# Reading the interface between a minibinder and a phage head-to-tail adaptor

The binder covers a surface of the Caudoviricetes head-to-tail adaptor that includes the exposed edge of a β-strand, a partly hydrophobic helix beside it, the adjoining loops and the N-terminal tip. The 83-residue minibinder lays its second strand along that edge and rests its first helix against the target's helix. Nothing here has been made or assayed: all structures and binding effects are computed predictions.

Target sequence (possibly one domain of the protein): MHDEHKLTAVRAAAAYGERVAIFAETLPAAQGIMPEFEALGIMADVVARFRRVNGSHSIAFDRSGGSIEFRSLNSNGCRGASFDRVYVPVCTEPDKVREVLPCLNVSGGPLVGY

Starting binder: QGPRITVEMVESDDLPPGSYELMRRRRVDDDDDLIPVSLGLNEEDGKPSKDYYKELIKVFLAEMFGVEDATVEIEDNTVTVTV

Here is the predicted structure of the unmutated complex.
Amino acid sequence: MHDEHKLTAVRAAAAYGERVAIFAETLPAAQGIMPEFEALGIMADVVARFRRVNGSHSIAFDRSGGSIEFRSLNSNGCRGASFDRVYVPVCTEPDKVREVLPCLNVSGGPLVGY
Amino acid sequence: QGPRITVEMVESDDLPPGSYELMRRRRVDDDDDLIPVSLGLNEEDGKPSKDYYKELIKVFLAEMFGVEDATVEIEDNTVTVTV
């Protein structure tokens, strides 16, 4: 995942209190992105909390109330969750994108192809 | 006359090559709906095709606006939607 995408996601969650979802093709691929966030030099400055709970990876930003969640496209999309910003791999099939888009219905926030 | 949906192509040097950004936005001074479309168009290999972006925008229209059977054309920096 490009650093520009990671930095934008952190700004959205840590500065603006947004709920961010990052999807990948498989759960191991999605969980493998979180170490890339841990390597960002700014993560100490924003007081990020890294969580690895029962197959669920996330980053919480206690100051803003924002978060970044790592999810698999192989599961039931958003599972009724609501997100302010969603990342999918750029070549994700449009039928798969259709399954993810409902999590943006309330916010109207961006769908980002990374 | 129903709600108007505007699709605007916004080139961004801040987007990585091949990346895209789509959102549903209400214009601040207007009741019209907006789909800002930002594409990282600097690389060929690994980039989605124009046909992929057309289908993606159709799916976005269907799911986010309830618009079925839209025709989407992309020519340079212009996206044309016909219902």

Substitutions are always in the binder. Each variant is built on the running best and compared with it, beginning with the starting design.

## Variant 1: Pro16, Leu22 and Arg24

Changing proline 16 to lysine, leucine 22 to glycine and arginine 24 to glutamine sends computed binding sharply down. In a binder loop, Lys16 gains a salt bridge to target Glu4 but loses proline's contact with His5. On the pairing strand, Gly22 keeps the backbone hydrogen bond to target Leu111, while Gln24 lacks arginine's bonds to the Asn105 and Gly108 backbones. Glycine is a poor strand former and may loosen the pairing, though the three effects cannot be separated. The starting design stays.

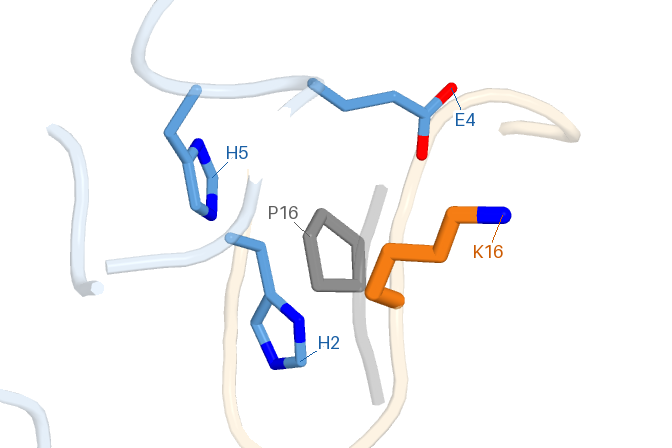
Proline 16 to lysine near target His2, Glu4 and His5, with the old side chain gray, the new one orange and target residues blue. These views use one predicted model apiece and draw its polar contacts as dashes; the text goes by what most predictions agree on, which may be fewer bonds.

## Variant 2: Ser19

With serine 19 changed to asparagine, computed binding is about the same. This strand residue still hydrogen-bonds to target His5, but trades its bond to the Gly113 backbone for packing against Gly113 and Tyr114. Either small polar side chain seems to serve, and serine is retained.

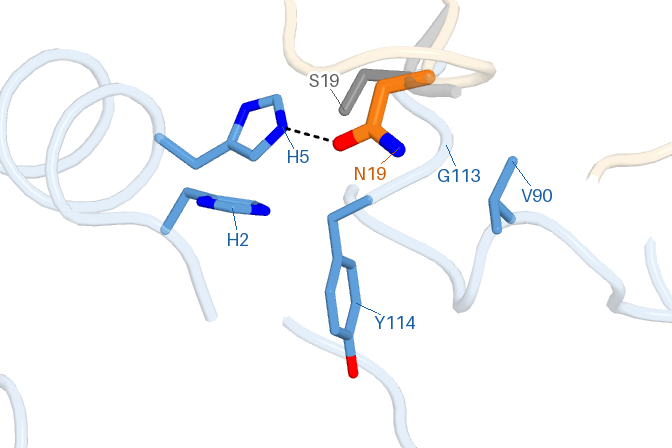
Serine 19 to asparagine beside target His5, Gly113 and Tyr114.

## Variant 3: Leu22

Leucine 22 to tryptophan makes little difference to computed binding. Both residues meet target Leu111 through a backbone hydrogen bond, so the large ring adds no direct contact. Elsewhere, binder Phe60 reaches Leu111, while the strand loses touch at a few points, including Arg24's bond to target Asn105. The substitution is not kept.

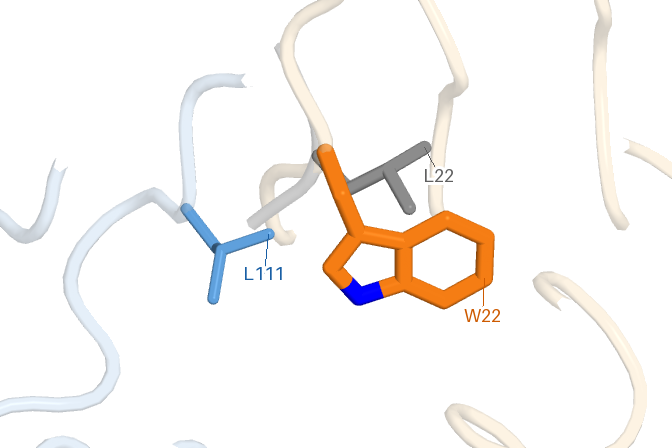
Leucine 22 to tryptophan across from target Leu111.

## Variant 4: Pro16

Substituting proline 16 to tyrosine leaves computed binding essentially level. Tyrosine lies against the same target residues, His2, Glu4 and His5, suggesting that this patch accepts either ring. The salt bridge from binder Glu68 to target Arg98 disappears at no evident cost. Proline stays.

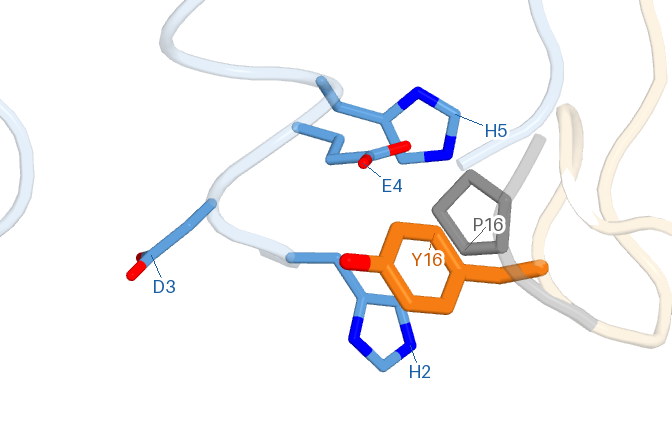
Proline 16 to tyrosine against target His2, Asp3, Glu4 and His5.

## Variant 5: Arg24, Leu56 and Glu68

The variant carrying arginine 24 to isoleucine, leucine 56 to phenylalanine and glutamate 68 to asparagine is expected to be a much weaker binder. It has no reliable docked arrangement, so only the old contacts can guide us. Arg24 bonds to the target backbone, Glu68 pairs with target Arg98, and the helix residue Leu56 sits against target Val97. A rigid aromatic ring might crowd that last junction, but this is conjecture. All three are discarded.

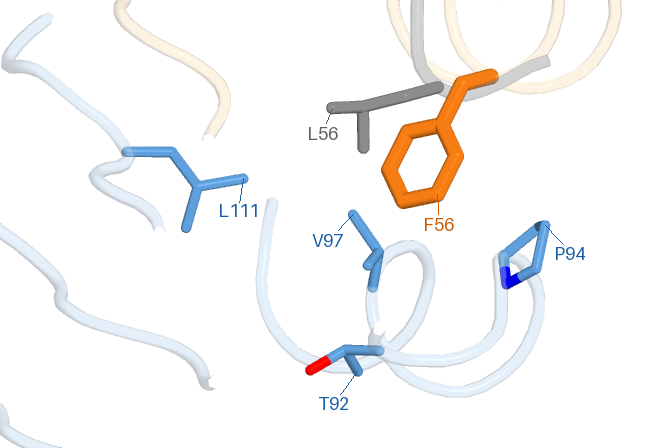
Leucine 56 to phenylalanine near target Thr92, Pro94, Val97 and Leu111.

## Variant 6: Gly46, Tyr52 and Glu55

Computed binding drops steeply with glycine 46 to leucine, tyrosine 52 to leucine and glutamate 55 to glutamine, and the model cannot place the binder with confidence. In the running best, loop residue Gly46 only grazes target Cys91, and Glu55 rests on Pro94. Tyr52, on the binder helix, covers target Cys91, Thr92 and Pro94 and hydrogen-bonds to the Val90 and Thr92 backbones. Leucine has neither its broad ring nor its hydroxyl, making that substitution a plausible, unproven cause. The running best is unchanged.

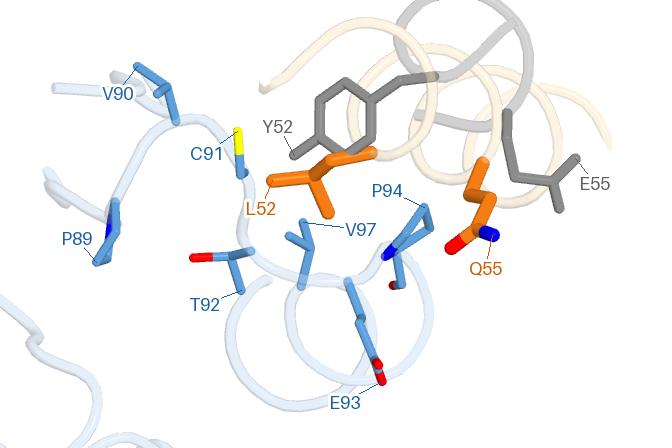
Tyrosine 52 to leucine and glutamate 55 to glutamine, overlaid on the earlier design's pose near target Val90, Cys91, Thr92 and Pro94.

## Variant 7: Leu15, Glu21 and Glu55

Leucine 15 to proline, glutamate 21 to aspartate and glutamate 55 to aspartate together leave computed binding roughly where it was. Position 15 gives up only a glancing contact with the target's N-terminus, and Asp55 still meets target Pro94. The shorter Asp21 loses the salt bridge to target Arg85 and most of its packing on Pro110 and Val112. That bridge appears dispensable in this combination, which is not adopted.

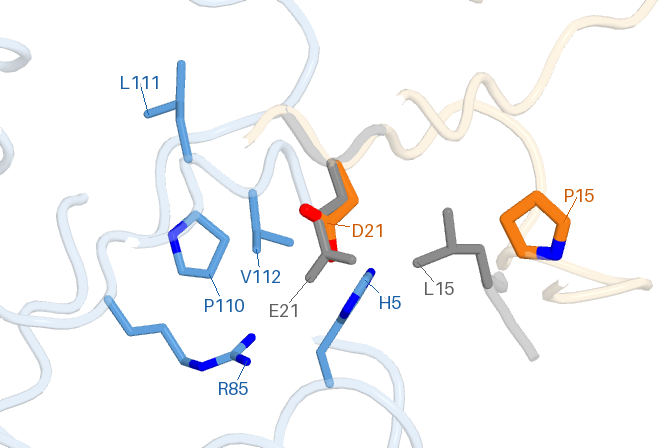
Glutamate 21 to aspartate and leucine 15 to proline, with target His5, Arg85, Pro110 and Val112.

## Variant 8: Arg24

On its own, arginine 24 to glutamine has no appreciable effect on computed binding. The hydrogen bonds to target Asn105 and Gly108 vanish, leaving just a brush with Gly108. Those bonds seem to contribute little, so the drop in variant 1 probably involves its other substitutions. Arginine remains in the running best.

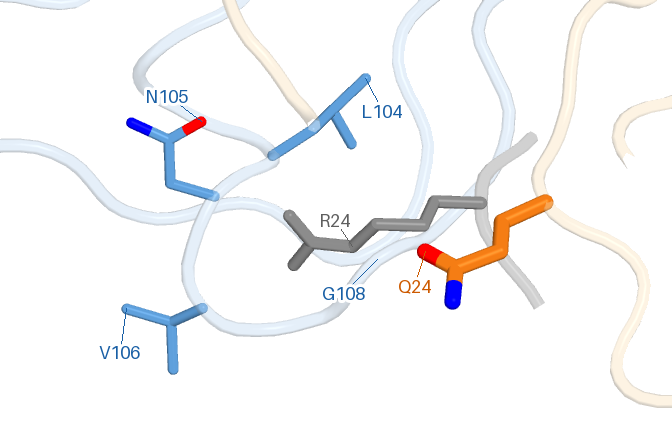
Arginine 24 to glutamine beside target Asn105 and Gly108.

## Variant 9: Met23

When methionine 23 is changed to arginine, computed binding goes up. Both strand side chains lie against target Pro110, and the only new feature is a positive charge near target Arg85, which would ordinarily repel. The contacts therefore do not explain the gain. Arginine may simply suit a partly exposed position, its hydrocarbon stem covering the proline while its tip reaches water. This variant becomes the running best.

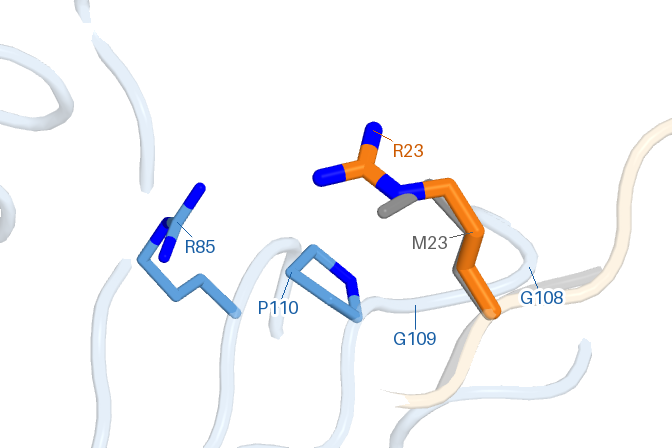
Methionine 23 to arginine near target Arg85 and Pro110.

## Variant 10: Ser19, Leu22 and Arg24

Combining serine 19 to asparagine, leucine 22 to phenylalanine and arginine 24 to serine gives what is expected to be a weaker binder. Asn19 makes the contacts it made in variant 2, and Phe22 preserves the backbone bond to target Leu111. Ser24 keeps the backbone bond to target Gly108 but loses the packing there and the bond to Asn105. Binder Arg25 now engages Gly108, while Pro16 leaves target Glu4. Similar single changes were neutral, so the strand may tolerate them less well together. None is carried forward.

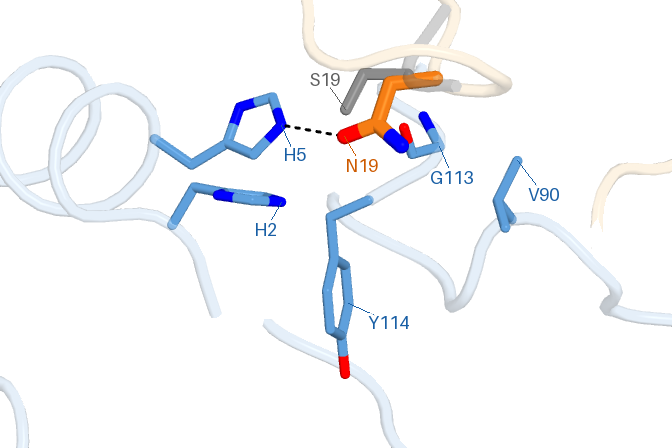
Serine 19 to asparagine with target His2, His5, Val90, Gly113 and Tyr114.

## Variant 11: Gly18, Ser19 and Val59

Computed binding goes down with glycine 18 to glutamate, serine 19 to isoleucine and valine 59 to alanine. Glu18 finds no lasting partner where glycine skimmed target Val90. Ile19 cannot make serine's side-chain hydrogen bond to target His5, and binder Pro16 comes away from the target's N-terminus. On the binder helix, Ala59 still touches target Arg98 but no longer Pro94. Either region could account for the loss, and the variant is dropped.

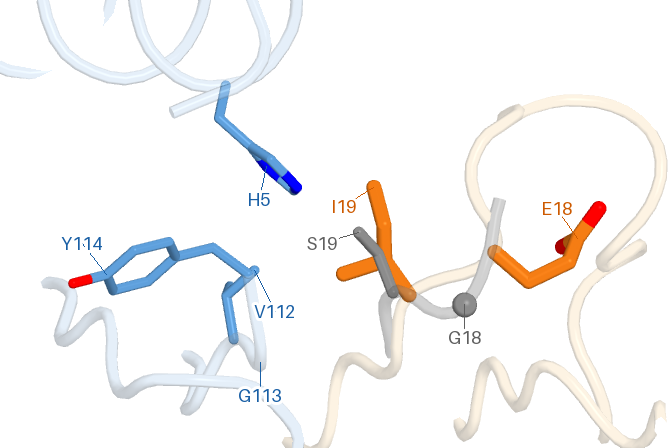
Serine 19 to isoleucine and glycine 18 to glutamate near target His5, Gly113 and Tyr114.

## Variant 12: Leu22, Phe60 and Met64

A far weaker binder is expected from leucine 22 to glutamate, phenylalanine 60 to leucine and methionine 64 to tryptophan. No dependable binding geometry emerges. In the running best, Phe60 and Met64 cover target Leu101, with Met64 also reaching Leu104. Shrinking one and enlarging the other could spoil this hydrophobic fit, while Glu22 puts a charge on the strand opposite target Leu111. Blame cannot be assigned among them, and all are set aside.

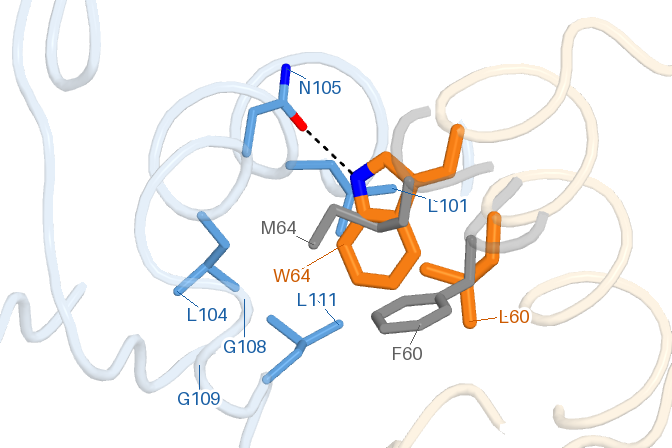
Methionine 64 to tryptophan and phenylalanine 60 to leucine near target Leu101, Leu104 and Leu111.

## Variant 13: Val59

Valine 59 to leucine lowers computed binding. The longer side chain keeps target Pro94 and Arg98 and adds Val97 and Leu101, but its neighbors suffer. Binder Glu63 stops packing against Arg98, Met64 loses Leu101, and Glu68 loses its salt bridge. Leucine may prop the helices apart, so touching more residues need not mean a better fit. Valine is retained.

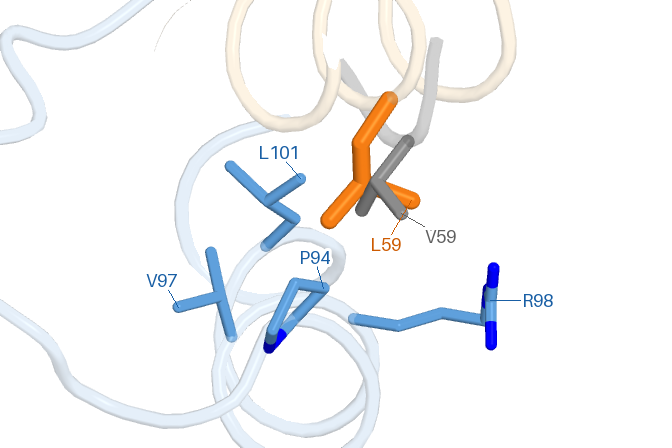
Valine 59 to leucine against target Pro94, Val97, Arg98 and Leu101.

## Variant 14: Leu22, Glu63 and Glu68

With leucine 22 to arginine, glutamate 63 to leucine and glutamate 68 to alanine, computed binding falls a long way, and the binder's placement becomes uncertain. Both glutamates pair with target Arg98 in the running best, so removing them leaves that charge without its partners. Arg22 also brings a charge to the strand across from target Leu111. Either could matter, and the running best stands.

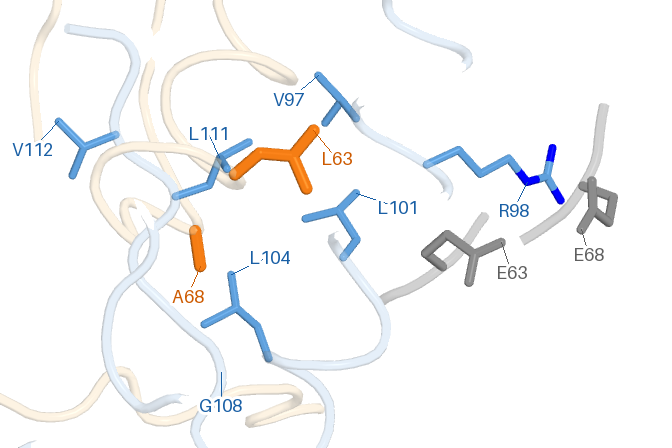
Glutamate 63 to leucine and glutamate 68 to alanine, overlaid on the earlier design's pose near target Arg98 and Leu101.

## Variant 15: Asp14, Tyr20 and Arg24

Aspartate 14 to serine, tyrosine 20 to phenylalanine and arginine 24 to proline yield what is expected to be a stronger binder. Neither residue at loop position 14 holds a steady target contact. Phe20 preserves tyrosine's packing on target Val90, Leu111, Val112 and Gly113, along with the backbone bond to Gly113. Pro24 rests on target Gly108 without arginine's hydrogen bonds, and Ser19 loses its bond to Gly113.

No new contact explains the gain. Dropping a hydroxyl may suit the hydrophobic patch, and proline may stiffen the strand's end, but neither is tested alone. All three enter the running best.

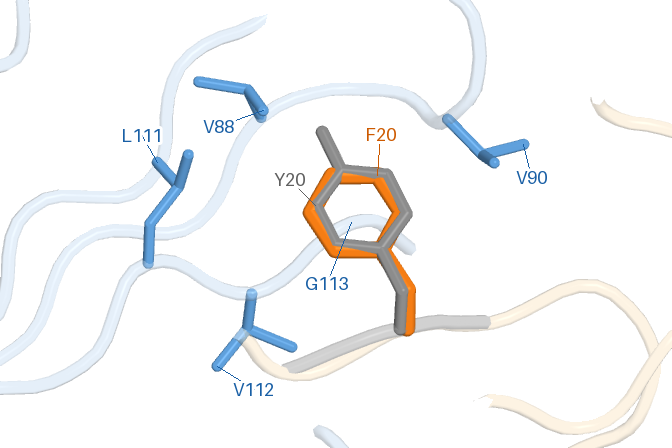
Tyrosine 20 to phenylalanine among target Val88, Val90, Leu111, Val112 and Gly113.

## Variant 16: Asn42

Asparagine 42 to aspartate takes computed binding down sharply. This residue, on the binder's third strand, has no steady target contact in either form, and the only interface change is that binder Glu21 touches target Val112. The contacts offer no explanation, although the added charge might disturb the binder's own structure. Asparagine stays.

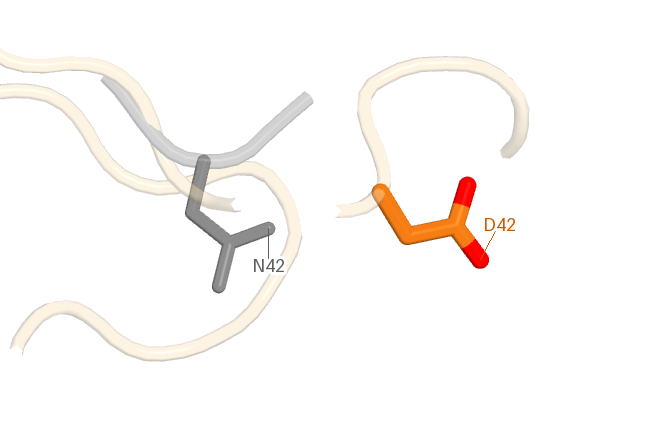
Asparagine 42 to aspartate, with the old binder overlaid on the new pose and no target residue close enough to draw.

## What the target asks of a binder

The overall best is variant 15, which differs from the start by Ser14, Phe20, Arg23 and Pro24. It is expected to be a much stronger binder than the starting design, and its interface is modelled with confidence.

Final binder: QGPRITVEMVESDSLPPGSFELRPRRRVDDDDDLIPVSLGLNEEDGKPSKDYYKELIKVFLAEMFGVEDATVEIEDNTVTVTV

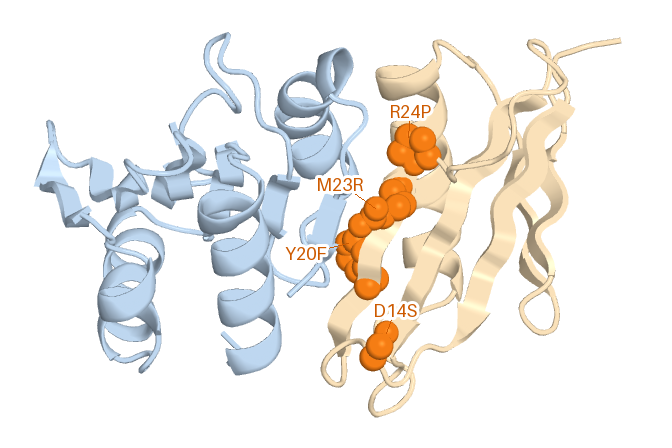
The final complex, with the target pale blue, the binder pale orange and side chains that differ from the start as orange spheres.

The predictions favor a binder strand whose positions 20 and 22 pair with the backbone of target Gly113 and Leu111. They support an aromatic ring at 20, a sizeable hydrophobic residue at 22 and arginine at 23 over target Pro110. A small polar residue at 19 suits target His5, while position 24 can do without hydrogen bonds.

On the binder helix, they favor keeping Tyr52 against the target loop around Thr92, Leu56 on Val97, compact Val59 between Pro94 and Arg98, Phe60 and Met64 over Leu101, and Glu63 paired with Arg98. Apart from Val59, that advice rests on modelled contacts and combined substitutions.

The clearest things to avoid are leucine at 59 and aspartate at 42, each of which lowers computed binding on its own. Glycine or a charge at 22, and removal of both acidic partners of target Arg98, also look risky, though they appear only alongside other changes.